# Designing a minibinder for a Roseobacteraceae acyltransferase

Target acyltransferase: MTLGAGSQISPTTSFANPERITAGRGLHLGAESTLWAGPAFGAIHIGNDVLMGPSVLVTAANYRFNDGQPVTSQAMDEADVVIGDDVWLGARALVMPGVTIGDGAIIAAGAVVTKDIPAFAIAAGVPAKVVGERRLESA

Starting minibinder: DEKRKDYNLFIKLTEDGLIIRAYPKGAGYDRDAEDAIKIVVYESEGGGVEIDVNDDDEVYEVTPEELREFLEKKVIPKQAEIIMWFVEQFLNR

Predicted starting complex, target first:
């Protein structure tokens, strides 16, 4: 796992296959949060200045369930998760494999993100949907 | 004459240390898999840091240098580097 300067990882956090996890500077990973990269190739890429609240789950892998065998005997599907810069993931948010969350996005607490979230979007719910846009003061 | 393996790694930061589990590929996350490795890093009553390795149903205490040598024989280089990185963060607290 690669972490940029100023990153803070809270106690009771868990990591799977951390050699496939990268984060830029200033990651704040809240307590009880979990980053699960895939066993073969599924990676988690996190940009700069990302805030993850408590009990967030990000996974780059899921078990298959349709090959005619018990689910515990099936292989995993893996797909990268990409989280941009300046993203806030609220407490208990879940991010599924293959999702890209654009720069500046806000993910509400308890949201289950199954699809890409545009930059600066505010997304909420199960499954998460865009419910607004982050406002930036600028010239 | 041991071969280095690419494992499925699980690392949990606890309040008092680290738990590292390495599962053979293809076994899923079966804690009872025959070739699974468990490493526990914790503070002892005397204020020092203890490292226990559970390999092939044997549990034994190691120094950080002995852990590095063990990993260099057992896991691929990238995984050895990552495990030692986590261990060193705890040792430098």
């Amino acid at each position: 796992m690669t972490l940029g300067a100023g990153s803070q990882i809270s106690p009771t956090t868990s990591f799977a296959n951390p050699e496939r996890i990268t984060a830029g500077r200033g990651l704040h990973l809240g307590a009880e949060s979990t980053l699960w990269a895939g066993p073969a190739f599924g990676a988690i890429h996190i940009g700069n200045d990302v805030l993850m609240g408590p009990s967030v789950l990000v996974t780059a892998a899921n078990y298959r369930f349709n090959d005619g065998q018990p689910v515990t005997s099936q292989a995993m599907d893996e797909a990268d998760v990409v989280i941009g810069d300046d993203v806030w993931l609220g407490a208990r948010a879940l991010v599924m494999p293959g999702v890209t969350i654009g720069d500046g996005a806000i993910i509400a607490a308890g949201a289950v993100v199954t699809k890409d979230i545009p930059a600066f979007a505010i997304a909420a719910g199960v499954p998460a949907k865009v419910v607004g846009e982050r406002r930036l003061e600028s010239a | 004459d041991e071969k280095r393996k690419d494992y499925n790694l699980f690392i949990k930061l606890t309040e008092d240390g680290l738990i590292i589990r390495a599962y053979p590929k293809g076994a899923g996350y079966d804690r009872d898999a025959e070739d699974a490795i468990k490493i526990v890093v914790y503070e002892s009553e005397g204020g020092g840091v203890e490292i226990d390795v559970n390999d092939d149903d044997e549990v034994y205490e190691v120094t950080p240098e002995e852990l590095r040598e063990f990993l260099e024989k057992k896991v691929i280089p990238k995984q050895a580097e990552i495990i030692m990185w986590f261990v060193e963060q705890f040792l430098n607290r």

All structures here, and all verdicts on whether a mutation strengthens, weakens or maintains binding, are computed rather than measured.

## The second helix and first strand

Step 1. In the starting binder, loop residue E15 grazes target P11 and T12, while helix residue Q89 has no steady partner. What does E15Q+Q89Y do?

Prediction: Affinity rises, and this design becomes the parent, the best so far, on which further mutations are made. Q15 rests on target P11, while Y89 lies against I9 and hydrogen-bonds to its backbone. Binder L13 also reaches I9. Covering that hydrophobic residue may help, though the mutations are not tested separately.

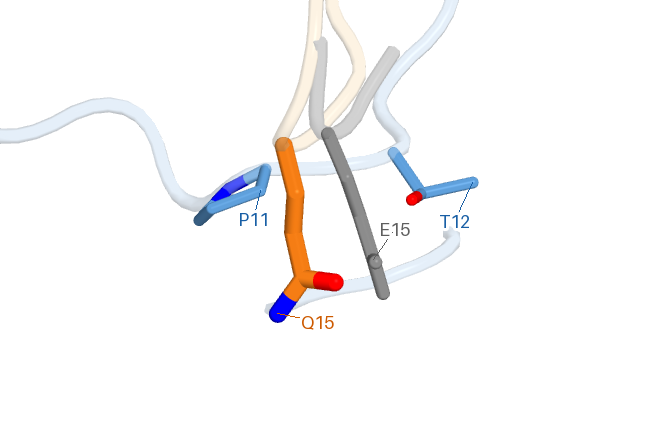
E15Q near target P11 and T12, with the old side chain gray, the new one orange and target residues blue. Dashes in these pictures mark polar contacts in a single prediction; the text counts only contacts that most of the models share.

Step 2. Along the binder's second helix, I82 contacts target M1, P18 and E19, W85 covers M1, L3 and I9, and Y89 holds I9. How does I82L+W85R+Y89E fare?

Prediction: The loss in affinity is large, and the parent stays. L82 keeps target P18 and E19 but not M1, and neither R85 nor E89 finds a steady partner. Charged side chains are probably poor substitutes for aromatics on this greasy patch.

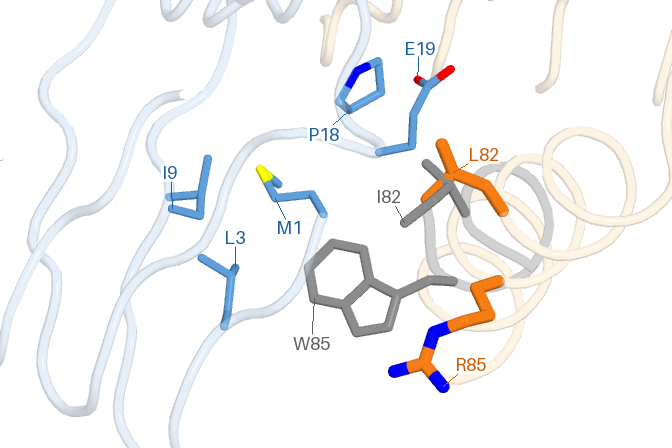
I82L and W85R with target M1, L3, I9, P18 and E19.

Step 3. Binder I11, in the first strand, pairs its backbone with target F15 and touches both F15 and P18. Does trimming one carbon with I11V matter?

Prediction: Binding is about level, so the mutation is set aside. V11 loses target P18 but keeps both interactions with F15. Valine, also β-branched, likely supports the strand equally well.

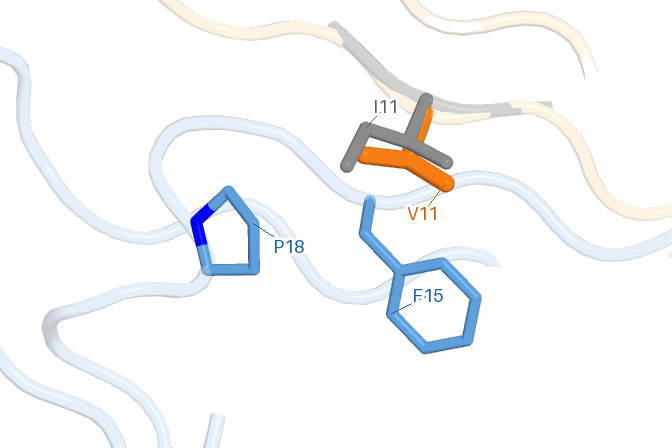
I11V beside target F15 and P18.

Step 4. Binder I82 sits against target M1, P18 and E19. What happens with the small, polar replacement I82S?

Prediction: The mutation stabilizes the complex and is carried forward. S82 hydrogen-bonds to the backbones of target M1 and E19 while still touching P18 and E19. Binder K78 gives up its own bond to the E19 backbone, and Q79 settles against E19. A short hydroxyl side chain seems to satisfy backbone groups that isoleucine can only cover.

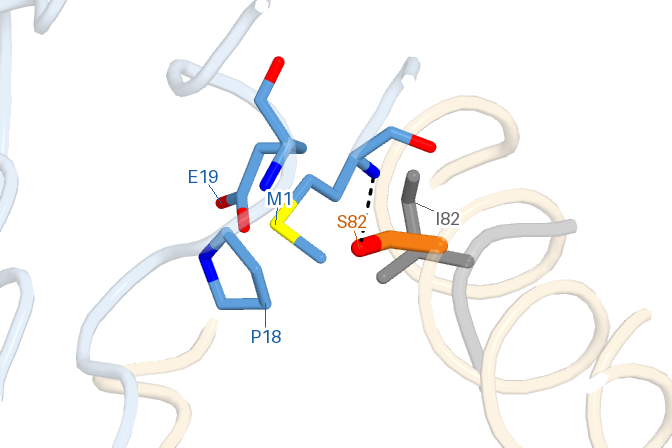
I82S among target M1, P18 and E19.

Step 5. Binder I11 pairs with target F15 and touches P18, K12 lies on T12, and W85 spans M1, L3 and I9. What should we expect of I11V+K12Q+W85V?

Prediction: Affinity rises, and all three enter the parent. V11 pairs with and leans on target F15, Q12 stays on T12, and V85 only brushes M1 and L3, with binder Y89 now reaching L3. Since I11V alone was neutral, the gain may involve the other two, but the contacts do not clearly explain it.

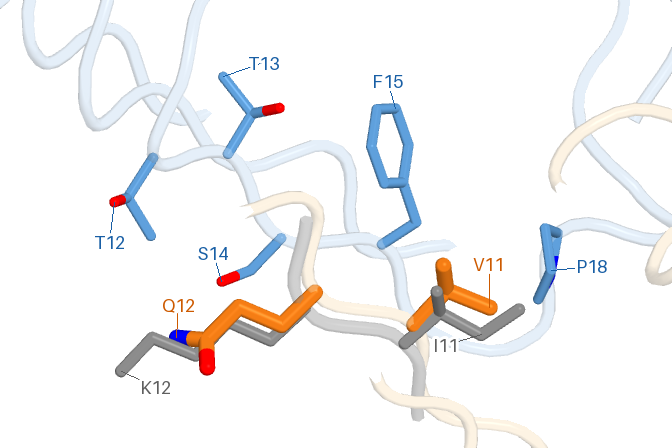
I11V and K12Q facing target T12, T13, S14, F15 and P18.

## Around the paired strands

Step 6. Binder T14 hardly meets target P11 and T12, and L67, in the first helix, has no steady target contact. Does T14R+L67F change anything?

Prediction: The pair boosts binding and is kept. R14 remains marginal and F67 still lacks a partner, while binder V11 loses its packing against target F15. The contacts offer little explanation; an effect on the binder's own fold is possible.

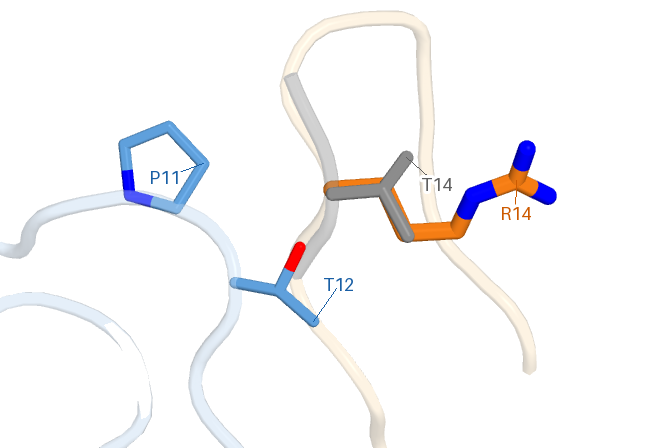
T14R near target P11 and T12.

Step 7. On the binder's first strand, N8 skims target N17 and P39, and Q12 rests on T12. Where does N8R+Q12L take us?

Prediction: Affinity falls, and the parent is retained. R8 now lies against target P39, and L12 touches both T12 and S14, so added contact is no guarantee of improvement. Leucine may suit these hydroxyl-bearing neighbors poorly, but the arginine could equally be responsible.

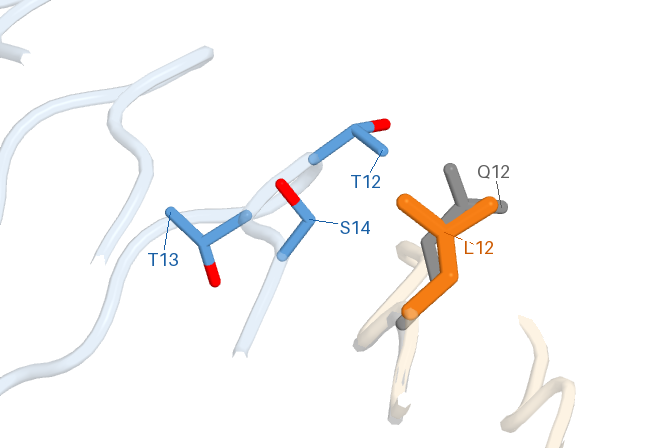
Q12L opposite target T12, T13 and S14.

Step 8. Binder L13 leans on target I9 and pairs its backbone with T13, while S82 bonds to the M1 and E19 backbones. What if polar and nonpolar trade places in L13N+S82F?

Prediction: Binding diminishes sharply, and neither is adopted. N13 adds hydrogen bonds to target S10, T12 and T13 but leaves I9. F82 contacts M1, P18 and E19 without serine's hydrogen bonds. Plausibly, the new polar contacts cannot repay what is surrendered at the two sites.

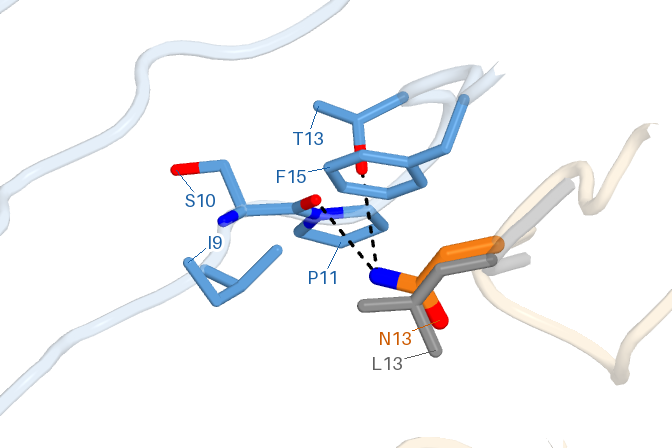
L13N with target I9, S10, P11, T13 and F15.

Step 9. Y29, in a binder loop, lies just within reach of target Y63 and M76. What does the larger ring of Y29W bring?

Prediction: Affinity is essentially unchanged, and Y29 stays. W29 hydrogen-bonds to target Y63, and binder F10 picks up S14. A bond at the rim may be worth little because water competes for the same groups.

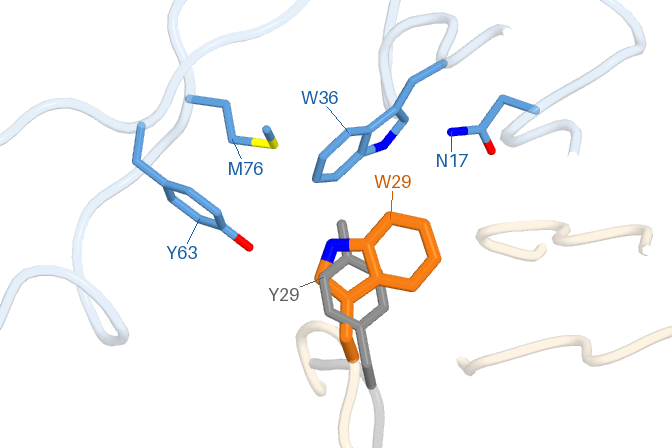
Y29W with target N17, W36, Y63 and M76.

## The surface around F15 and P18

Step 10. Binder L9 hydrogen-bonds through its backbone to target N17 and sits on P18, while Q15 rests on P11. What follows from adding charges with L9E+Q15R?

Prediction: Affinity falls steeply, so the parent stands. No reliable bound arrangement emerges, leaving the new contacts unknown. Glutamate would replace a nonpolar contact near the acidic target E19, a plausible cost, though R15 may contribute.

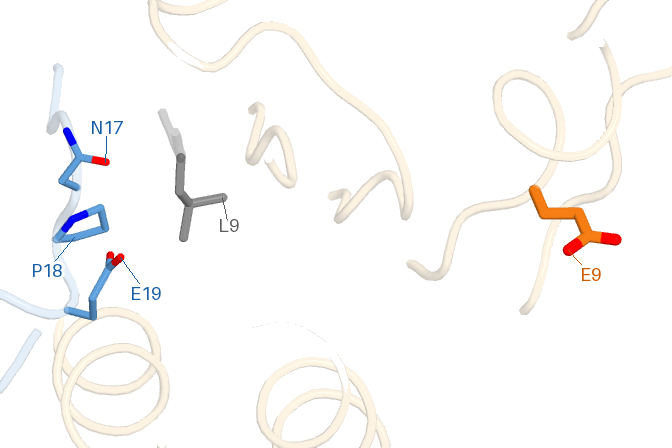
L9E, laid onto the parent's pose, beside target N17, P18 and E19.

Step 11. Binder L13 meets target I9 and T13, S82 bonds to M1 and E19, and F86 covers M1, F15 and P18. How does the complex respond to L13F+S82D+F86M?

Prediction: It is strongly destabilized, and the trio is dropped. Again the binder's placement is too uncertain to read contacts from. Aspartate might repel target E19, phenylalanine might crowd the strand pairing, and methionine lacks a flat ring, but these possibilities cannot be separated.

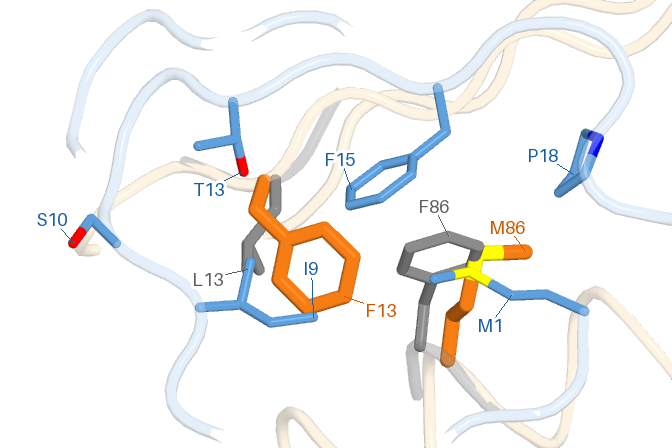
L13F and F86M with target M1, I9, S10, T13, F15 and P18.

Step 12. Binder K25 bonds to the backbone of target P39, close to the likewise positive R20, and F86 lies over M1, F15 and P18. What is the effect of K25R+F86H?

Prediction: There is a loss in affinity, and the parent carries on. R25 reproduces lysine's bond and its nearness to a like charge. H86 keeps target M1 and F15 but loses P18, although binder N8 gains a hydrogen bond to N17. The more polar ring on a hydrophobic patch is the likelier cause.

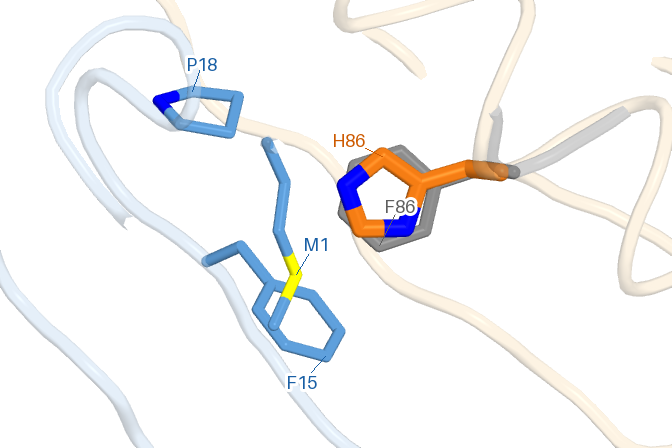
F86H against target M1, F15 and P18.

Step 13. Binder V11 and L13 pair their backbones with target F15 and T13, respectively, and L13 also touches I9. What comes of V11A+L13I?

Prediction: Binding diminishes, so both are discarded. The pairings survive, I13 contacts target I9 and F15, and binder Q12 bonds to S14. The contacts do not account for the drop; alanine's weaker preference for strands may play a part.

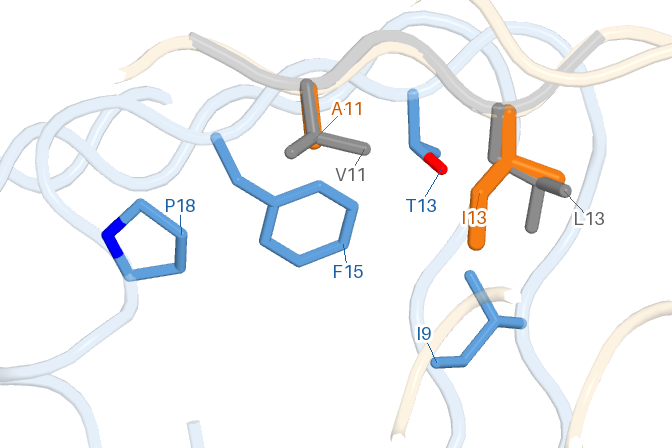
L13I and V11A with target I9, T13, F15 and P18.

## Side chains along the first strand

Step 14. Binder L9 hydrogen-bonds to target N17 through its backbone and lays its side chain on P18. How much does L9A alone change?

Prediction: Affinity falls by a wide margin, and L9 is kept. A9 preserves the backbone pairing with target N17 but loses the additional hydrogen bond to that residue and the contact with P18. With only one mutation involved, leucine appears to be an anchor, which also fits the result for L9E+Q15R.

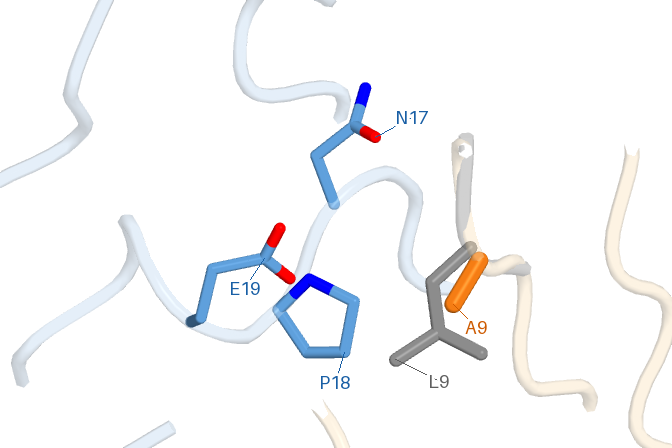
L9A beside target N17, P18 and E19.

Step 15. Binder Q12 lies against target T12. What does the longer, charged side chain of Q12R do here?

Prediction: Binding holds about steady, and the parent is unchanged. R12 keeps target T12 and adds a hydrogen bond to S14. This side of the strand is probably exposed enough that the bond merely replaces one with water.

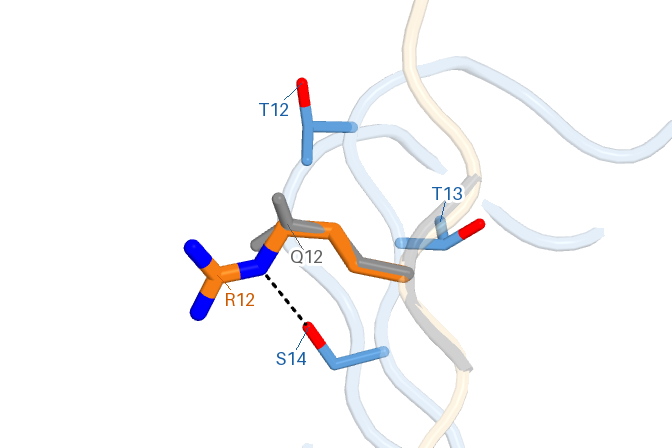
Q12R opposite target T12, T13 and S14.

Step 16. Binder F10 rests on target A16. What happens when F10V removes its ring?

Prediction: Affinity shows no clear change, and F10 remains. V10 still touches target A16, and binder Y29 now meets W36. So small a partner as alanine apparently needs little covering.

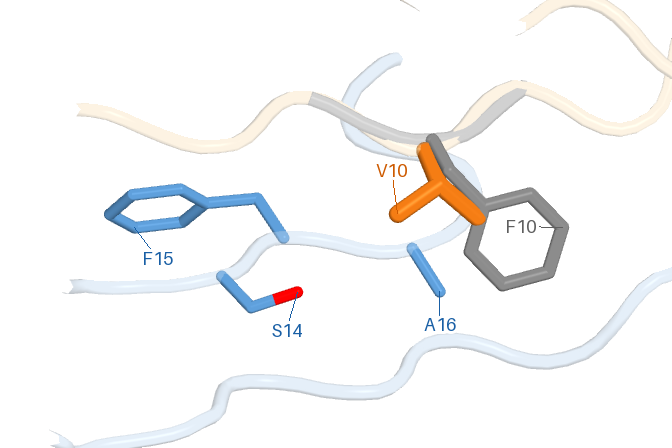
F10V next to target S14, F15 and A16.

## What this target wants

The best design is the parent from step 6, carrying I11V+K12Q+T14R+E15Q+L67F+I82S+W85V+Q89Y. Its interface is modelled with confidence, and its predicted affinity is far above that of the start.

Final minibinder: DEKRKDYNLFVQLRQDGLIIRAYPKGAGYDRDAEDAIKIVVYESEGGGVEIDVNDDDEVYEVTPEEFREFLEKKVIPKQAESIMVFVEYFLNR

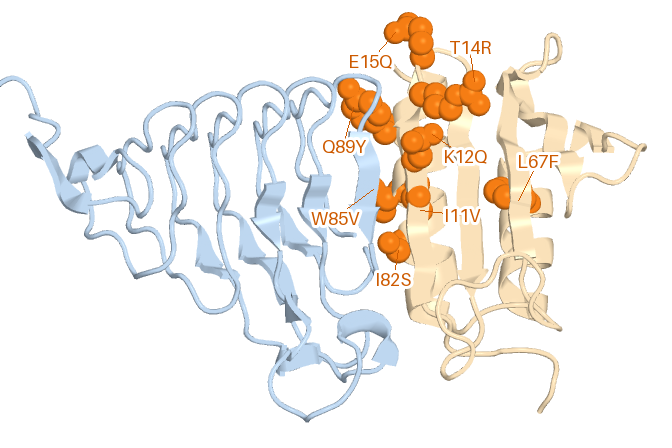
The final complex, with the target pale blue, the binder pale orange and side chains that differ from the start as orange spheres.

The predictions favor a binder strand that pairs with target T13, F15 and N17. Binder position 9 wants a substantial hydrophobic side chain, such as leucine, over target P18. Valine or isoleucine serves at 11, and leucine is best supported at 13, against target I9. Position 10 accepts phenylalanine or valine, and 12 accepts glutamine or arginine.

On the binder's second helix, the predictions favor serine at 82, bonding to the backbones of target M1 and E19. Evidence from combined mutations also supports phenylalanine at 86, over target M1, F15 and P18, and tyrosine at 89, against I9, while 85 need not be large.

They argue against shrinking binder L9 and, less directly, against charges facing the hydrophobic patch or acidic side chains near target E19. Extra hydrogen bonds from binder positions 12 and 29 bring no predicted gain.